# Fitting an antibody to a Curtobacterium DUF2188 protein

The surface this antibody covers is a patch of strands and connecting loops, bordered by helix, on a DUF2188 domain-containing protein from Curtobacterium. It presents a mixture of charged, polar and hydrophobic groups.

Target sequence: MTDQHGITWQQDSETTWTARADDAVVATVTLGRQYELLSADDAVRGSHSSFGSAQAQFEAHRQWAESVQPD

Starting antibody Fv: VH: EVQLVQSGAEVKKPGESLKISCKGSGYTFTDYGIGWVRQMPGKGLEWMGDILLERLYPTYSEKFKVQVTISADKSISTAYLQWSSLKASDTAMYYCARKVTVEGFEDLLVLDYWGQGTLVTVSS VL: DIVMTQTPLSLSVTPGQPASISCRSSQSLDSSSDDTNLHWYLQKPGQSPQLLIYKVSNRASGVPDRFSGSGSGTDFTLKISRVEAEDVGVYYCSQTNKESDTFGQGTKVEIK

Modelled complex:
């Protein structure tokens, strides 16, 4: 599902998901005891009881990071 | 008033199957996990595994991974622990407990409410 | 797996006196967060375990303030400032991480 800012989420297996921007992986989510979010740059990590919550954390961080980009 | 009510005591023979249950009430069942803990006679507590109820996804201790199955039925707020073939060494008390889940940067995976226990006796 | 080691395994206390239970982990339990997932449970005779202390020092609901927890890294302590008859039972420390839970072997507390 494509979301705002051009992020596409794809389920790669029963327990793994990737987020892509411009065909580059920018985050992963892995299901263990909970959903574990890790951004590709290691700036964002989180543990979540639902996939939607993990998505929300990453997308919020990405929006914040874009708002503070230098001119 | 969170409650976890387990199925009654079982007396079984080696080789028999068994499925015991844990029914949660007084909270939104799918917002938490359910963990299973074994206590052998005169021994301490052993974590067997837990299940994330949002996706019905179990995680097992390596010791128990091939010995038991953890599952749940969301429609009746019930988690299960199941053996396909019991051994005498499975004689123990089995507890279920609600596993607190967390969102974001912090982790809190603690067993905050416990069932009354199900005594399973396996003997010839 | 992380091994949790409790000392002593058994302790006999005169009513009104303090008690102290040590819990050591085989690896540091410090995470990148400001919290450490080290918990304490009490199993009173004939009862299910109950949560006593979570994240090192936080008392669960209804737990009297004579119970306190402390520690960091690999060394953790549960203290009972004044033992009462209702405090009899087996105390377990536990760690939780992204893969598993591990319990200590338990400390039996009795009244002399």
């Amino acid at each position: 599902m494509t979301d705002q800012h051009g992020i596409t989420w794809q389920q790669d297996s029963e327990t793994t998901w990737t987020a892509r921007a411009d065909d580059a992986v920018v985050a992963t989510v892995t299901l263990g005891r909970q959903y574990e979010l890790l951004s590709a740059d290691d700036a964002v990590r989180g543990s979540h009881s639902s996939f939607g919550s993990a998505q929300a954390q990453f997308e919020a961080h990405r929006q914040w990071a874009e708002s503070v980009q230098p001119d | 008033e969170v409650q976890l009510v387990q199925s009654g005591a079982e007396v079984k023979k080696p080789g028999e199957s068994l499925k015991i249950s844990c029914k949660g009430s007084g909270y939104t069942f799918t917002d938490y996990g359910i963990g299973w803990v074994r206590q052998m006679p005169g021994k301490g507590l052993e974590w067997m595994g837990d299940i994330l109820l949002e996706r019905l996804y179990p995680t097992y201790s390596e010791k128990f991974k091939v010995q038991v199955t953890i599952s749940a039925d969301k429609s009746i707020s019930t988690a299960y622990l199941q053996w396909s073939s019991l051994k005498a060494s499975d004689t123990a008390m089995y507890y279920c407990a609600r596993k607190v889940t967390v969102e974001g940067f912090e982790d809190l995976l603690v067993l905050d409410y416990w069932g009354q226990g199900t005594l399973v006796t396996v003997s010839s | 797996d992380i091994v949790m080691t409790q000392t002593p395994l058994s302790l006999s206390v005169t009513p009104g006196q303090p008690a102290s239970i040590s819990c050591r982990s085989s690896q540091s339990l410090d995470s990148s967060s400001d919290d450490t997932n080290l918990h304490w449970y009490l199993q009173k005779p004939g009862q299910s375990p109950q949560l006593l202390i979570y994240k090192v020092s936080n008392r669960a609901s209804g737990v009297p303030d004579r119970f306190s927890g402390s520690g960091s890294g690999t060394d953790f302590t549960l203290k009972i400032s004044r033992v009462e008859a209702e405090d009899v039972g087996v105390y377990y420390c536990s760690q939780t991480n992204k893969e598993s839970d591990t319990f200590g072997q338990g400390t039996k507390v009795e009244i002399k």

All structures and outcomes here come from computer prediction, not from experiment. The prefixes H: and L: mark the antibody's heavy and light chains, each numbered sequentially, and unprefixed residues belong to the target. Each round modifies the parent sequence, the best design so far, and only improvements are carried forward.

## Round 1: L:E99G

Problem: L:Glu99, in CDR-L3, grazes Arg33. Does L:E99G raise, lower or preserve binding?

Solution: It lowers predicted binding, and the complex cannot be modelled reliably. Glycine may make this loop too flexible.

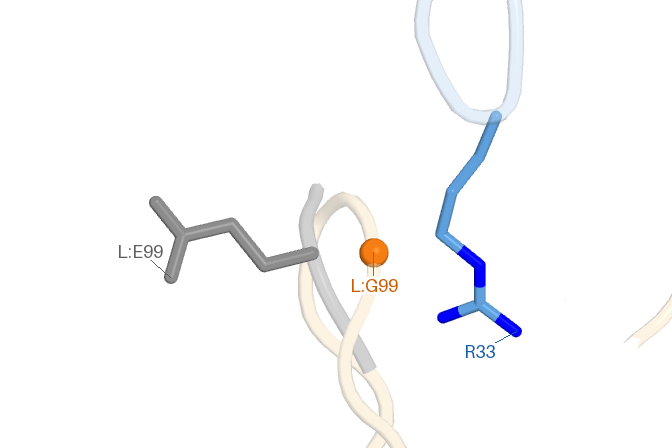
L:E99G near Arg33, overlaid on the parent's pose, with the old side chain gray, the new residue orange and the target blue. These views use one predicted model apiece and draw its polar contacts as dashes; the description keeps to bonds found in a majority of the models.

## Round 2: L:S100I

Problem: L:Ser100, in CDR-L3, hydrogen-bonds to Arg33 through its backbone. Does L:S100I improve binding?

Solution: No, predicted binding declines. The new contacts are uncertain, but a branched hydrophobic side chain may fit poorly here.

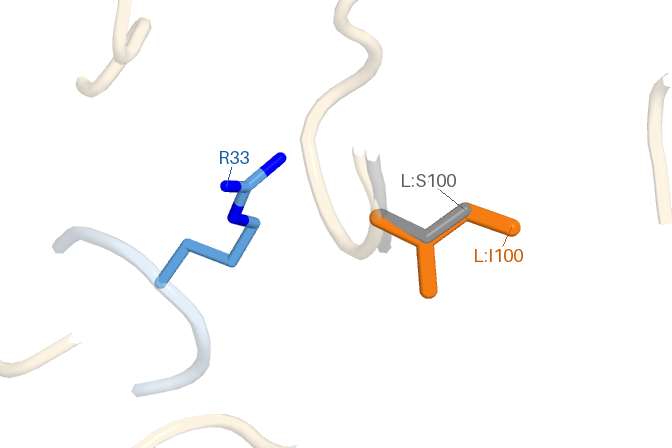
L:S100I near Arg33, overlaid on the parent's pose.

## Round 3: H:R55A

Problem: H:Arg55, in CDR-H2, rests against Trp17 and hydrogen-bonds to Tyr35. What does H:R55A do to binding?

Solution: It greatly enhances predicted binding and joins the parent sequence. Alanine nestles against Leu31 and Tyr35, suggesting that this hydrophobic patch suits a small nonpolar group better than a long charged one.

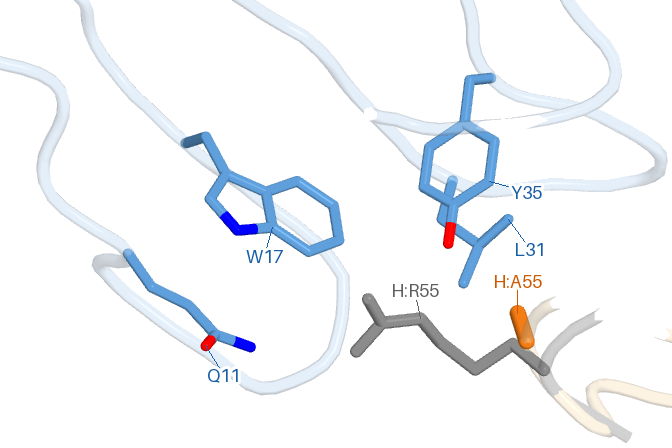
H:R55A with Gln11, Trp17, Leu31 and Tyr35.

## Round 4: H:K99R

Problem: H:Lys99, in CDR-H3, sits near Arg33, which is also positive. How would you rate H:K99R?

Solution: Neutral, according to the prediction. Arginine leaves the like charges close together, so any repulsion probably persists. H:Leu52 loses contact with Gln34 at no evident cost.

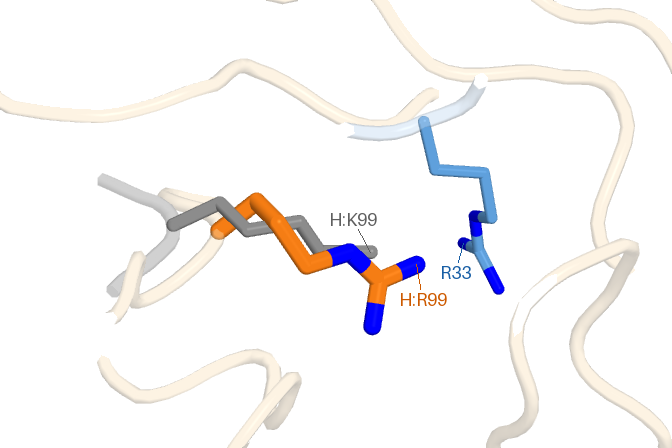
H:K99R beside Arg33.

## Round 5: H:D50K and L:S100T

Problem: H:Asp50, in CDR-H2, forms a salt bridge with Arg33, which also bonds to the L:Ser100 backbone. Do H:D50K and L:S100T together improve affinity?

Solution: No, predicted affinity drops sharply, and no dependable pose emerges. Reversing the charge beside Arg33 is a plausible cause, although the two substitutions cannot be judged separately.

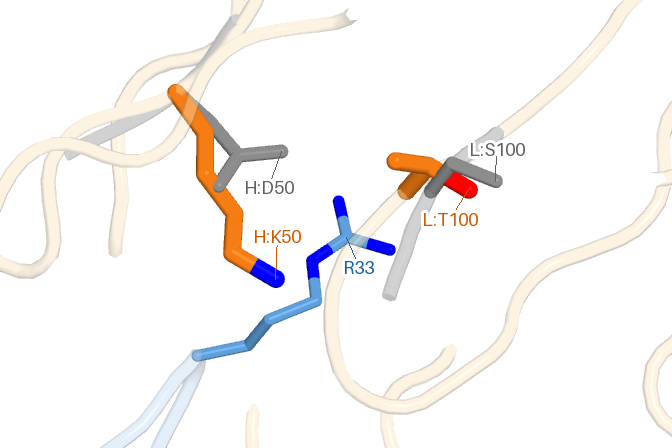
H:D50K and L:S100T around Arg33, overlaid on the parent's pose.

## Round 6: H:L109D

Problem: H:Leu109, in CDR-H3, lies against Arg33 and Gln34. In which direction, if any, does H:L109D move binding?

Solution: Steeply downward, in the prediction, with the pose left uncertain. Although an acid might seem a match for Arg33, aspartate probably sacrifices nonpolar packing and is costly to bury.

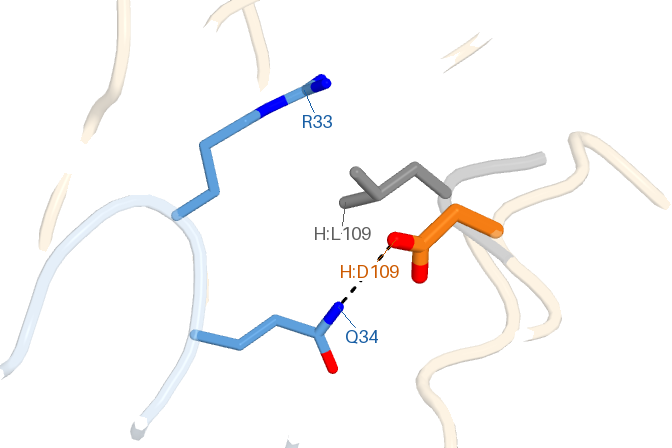
H:L109D with Arg33 and Gln34.

## Round 7: H:F105E

Problem: H:Phe105, in CDR-H3, touches His48 and Gln57 and shares a backbone hydrogen bond with Ser47. Does H:F105E raise, lower or preserve binding?

Solution: It preserves predicted binding. Glutamate keeps these contacts and adds a hydrogen bond to Gln57, so the aromatic ring appears dispensable.

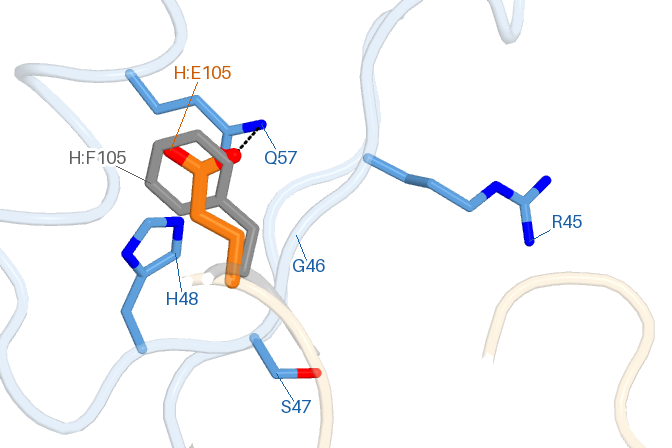
H:F105E with Ser47, His48 and Gln57.

## Round 8: H:V102G and L:A60F

Problem: H:Val102, in CDR-H3, touches Ser47 and His48, while L:Ala60, in CDR-L2, has no consistent target contact. Does combining H:V102G with L:A60F improve binding?

Solution: Yes, predicted binding improves, and both enter the parent sequence. The H:Gly102 backbone hydrogen-bonds to Gln34, and H:Glu103 gains a backbone bond with Ser47. Glycine may let the loop settle against the target's strand. L:Phe60 makes no lasting contact, but neither substitution is tested alone, so credit stays with the pair.

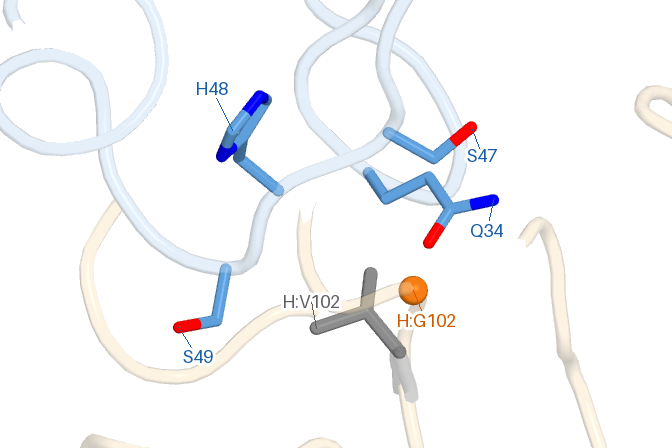
H:V102G with Gln34, Ser47, His48 and Ser49.

## Round 9: L:T96S

Problem: L:Thr96, in CDR-L3, only brushes Arg33. What does L:T96S do to binding?

Solution: It enhances predicted binding and is kept. Serine still hardly reaches Arg33, but hydrogen bonds appear from the H:Asp31 backbone to Ser49, from H:Lys99 to the Arg33 backbone, and from the H:Leu108 backbone to Gln34. L:Lys98 stops packing against Glu36. Removing a methyl group may help the surrounding loops adjust.

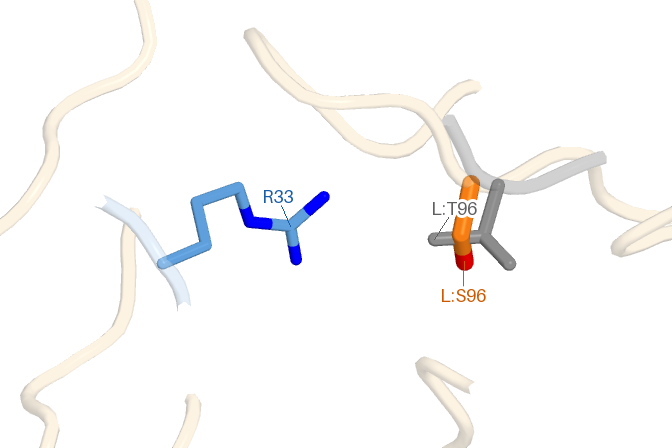
L:T96S near Arg33.

## Round 10: H:E103D

Problem: H:Glu103, in CDR-H3, pairs backbone to backbone with Ser47. How would you rate H:E103D?

Solution: Harmful, according to the prediction. The Ser47 bond survives and H:Leu52 gains contact with Ser49, but H:Lys99 and H:Leu108 lose their hydrogen bonds to the target. The shorter side chain may favor a different loop shape.

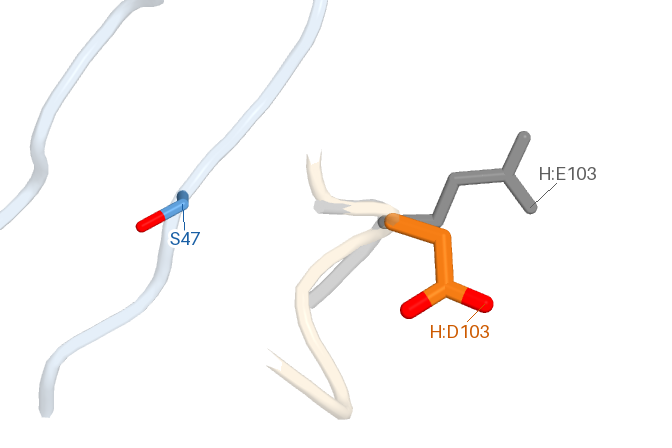
H:E103D beside Ser47.

## Round 11: L:S100D

Problem: The L:Ser100 backbone still bonds to Arg33. Does L:S100D improve affinity?

Solution: No, predicted affinity is steady. The bond remains, while H:Leu52 gains contact with Ser49 and H:Leu108 loses its bond to Gln34. Given isoleucine's earlier result, this position seems to prefer small polar residues, with no evident reward for charge.

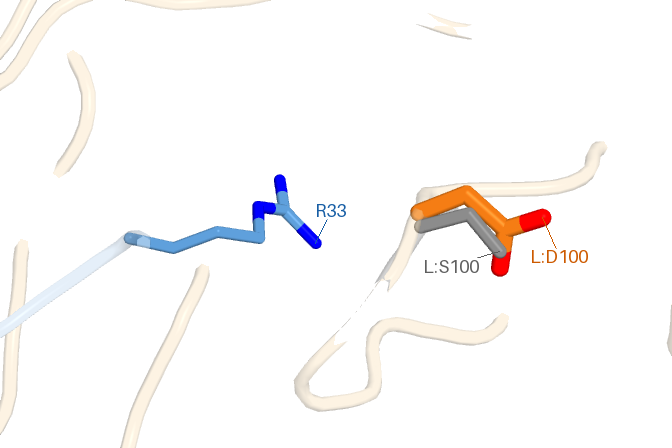
L:S100D beside Arg33.

## Round 12: H:Y57V

Problem: H:Tyr57, in CDR-H2, covers Thr15, Leu31 and Gly32. In which direction, if any, does H:Y57V move binding?

Solution: Downward: predicted binding deteriorates. Valine reaches only Leu31, and H:Lys99 loses its bond to Arg33, although H:Leu52 gains contact with Ser49. The broad ring probably supplies coverage that valine cannot.

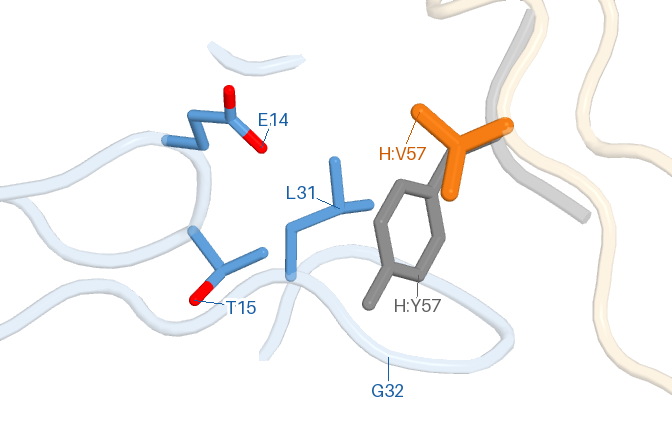
H:Y57V with Glu14, Thr15, Leu31 and Gly32.

## Round 13: H:A55N

Problem: H:Ala55 now rests on Leu31. Does H:A55N raise, lower or preserve binding?

Solution: It lowers predicted binding. Asparagine keeps that contact and hydrogen-bonds to Tyr35, while H:Asp31 loses its bond to Ser49. As with arginine, bonding to Tyr35 apparently does not repay the cost of a larger polar group.

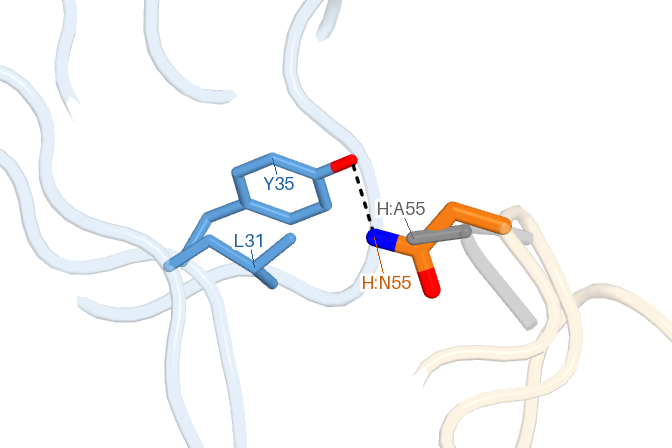
H:A55N with Leu31 and Tyr35.

## Round 14: H:D50M

Problem: H:Asp50 pairs its negative charge with Arg33. Does H:D50M improve binding?

Solution: No, predicted binding declines greatly. Methionine touches Arg33 without a salt bridge, and Arg33 also loses its packing with framework residue H:Trp47 and its bond with H:Lys99. New contacts with Tyr35, Glu36 and Ser47 do not compensate, suggesting that the charge pair is central.

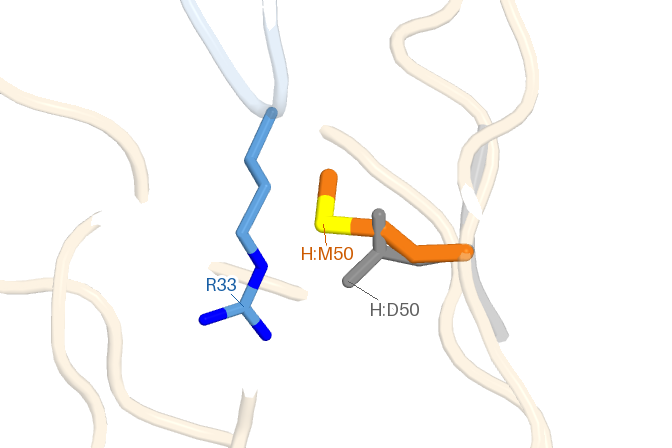
H:D50M beside Arg33.

## Round 15: H:K99M and H:L109I

Problem: H:Lys99 bonds to the backbone of Arg33 despite their like charges, and H:Leu109 touches Arg33 and Gln34. What do H:K99M and H:L109I together do to binding?

Solution: They leave predicted binding about unchanged. Isoleucine retains leucine's contacts, while methionine only skims Arg33. Relief from repulsion may offset the hydrogen bonds lost here and at H:Leu108, though the individual effects are unknown.

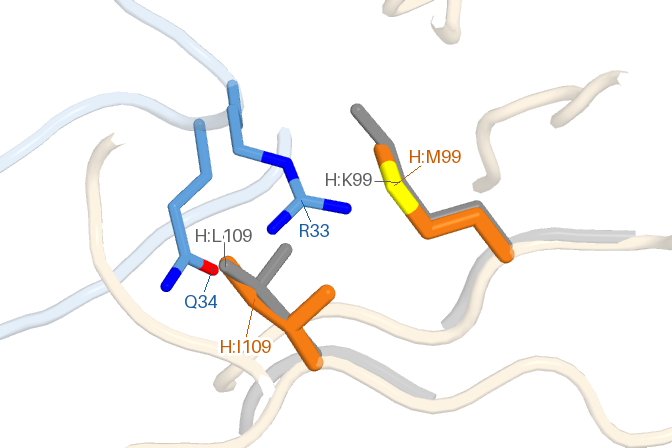
H:K99M and H:L109I with Arg33 and Gln34.

## Round 16: H:T59D

Problem: H:Thr59, in CDR-H2, lies against Arg33. How would you rate H:T59D?

Solution: Very harmful, according to the prediction. Aspartate touches Arg33 but forms no salt bridge, and H:Lys99 and H:Leu108 lose their hydrogen bonds to the target. An extra acid near H:Asp50 may be unfavorable, but the contacts do not fully explain so large a drop.

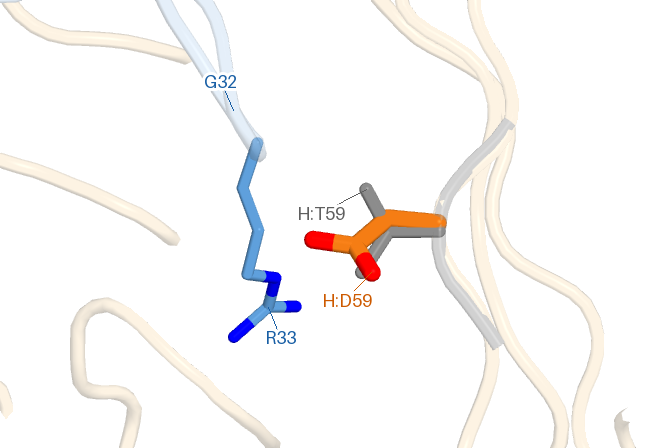
H:T59D with Gly32 and Arg33.

## What this target wants from a binder

The best design carries H:R55A, H:V102G, L:A60F and L:T96S, and is predicted to bind far better than the starting antibody.

Final sequence: VH: EVQLVQSGAEVKKPGESLKISCKGSGYTFTDYGIGWVRQMPGKGLEWMGDILLEALYPTYSEKFKVQVTISADKSISTAYLQWSSLKASDTAMYYCARKVTGEGFEDLLVLDYWGQGTLVTVSS VL: DIVMTQTPLSLSVTPGQPASISCRSSQSLDSSSDDTNLHWYLQKPGQSPQLLIYKVSNRFSGVPDRFSGSGSGTDFTLKISRVEAEDVGVYYCSQSNKESDTFGQGTKVEIK

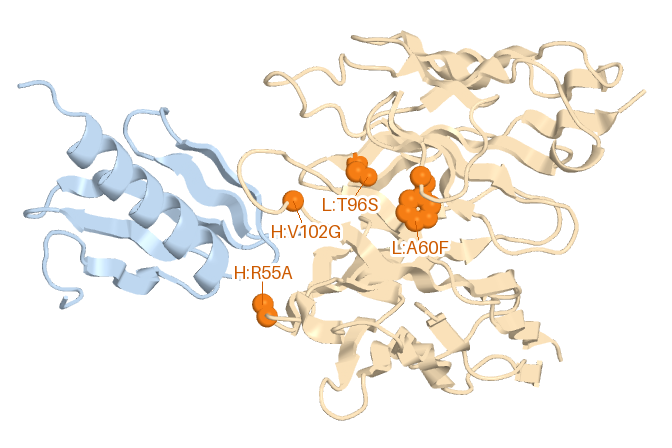
The final complex, with the target pale blue, the antibody pale orange and side chains that differ from the start as orange spheres.

The predictions favor a pocket built around Arg33, with salt bridges from H:Asp50 and L:Asp101, backbone hydrogen bonds from L:Asn97 and L:Ser100, and uncharged walls from H:Trp47, H:Thr59 and leucine or isoleucine at H:109. Near Leu31, they favor a small nonpolar residue at H:55 and a broad aromatic ring at H:57.

Along Gln34 and Ser47, the favored CDR-H3 relies heavily on backbone hydrogen bonds. It has glycine at H:102, tested only alongside L:A60F, and glutamate rather than aspartate at H:103. In CDR-L3, serine is preferred to threonine at L:96. H:99 and H:105 tolerate the alternatives tried.

The predictions argue against removing the acid at H:50, adding one at H:59 or H:109, placing larger polar groups at H:55, and using glycine at L:99 or isoleucine at L:100. Near Arg33, where a negative charge sits appears to matter more than how many there are.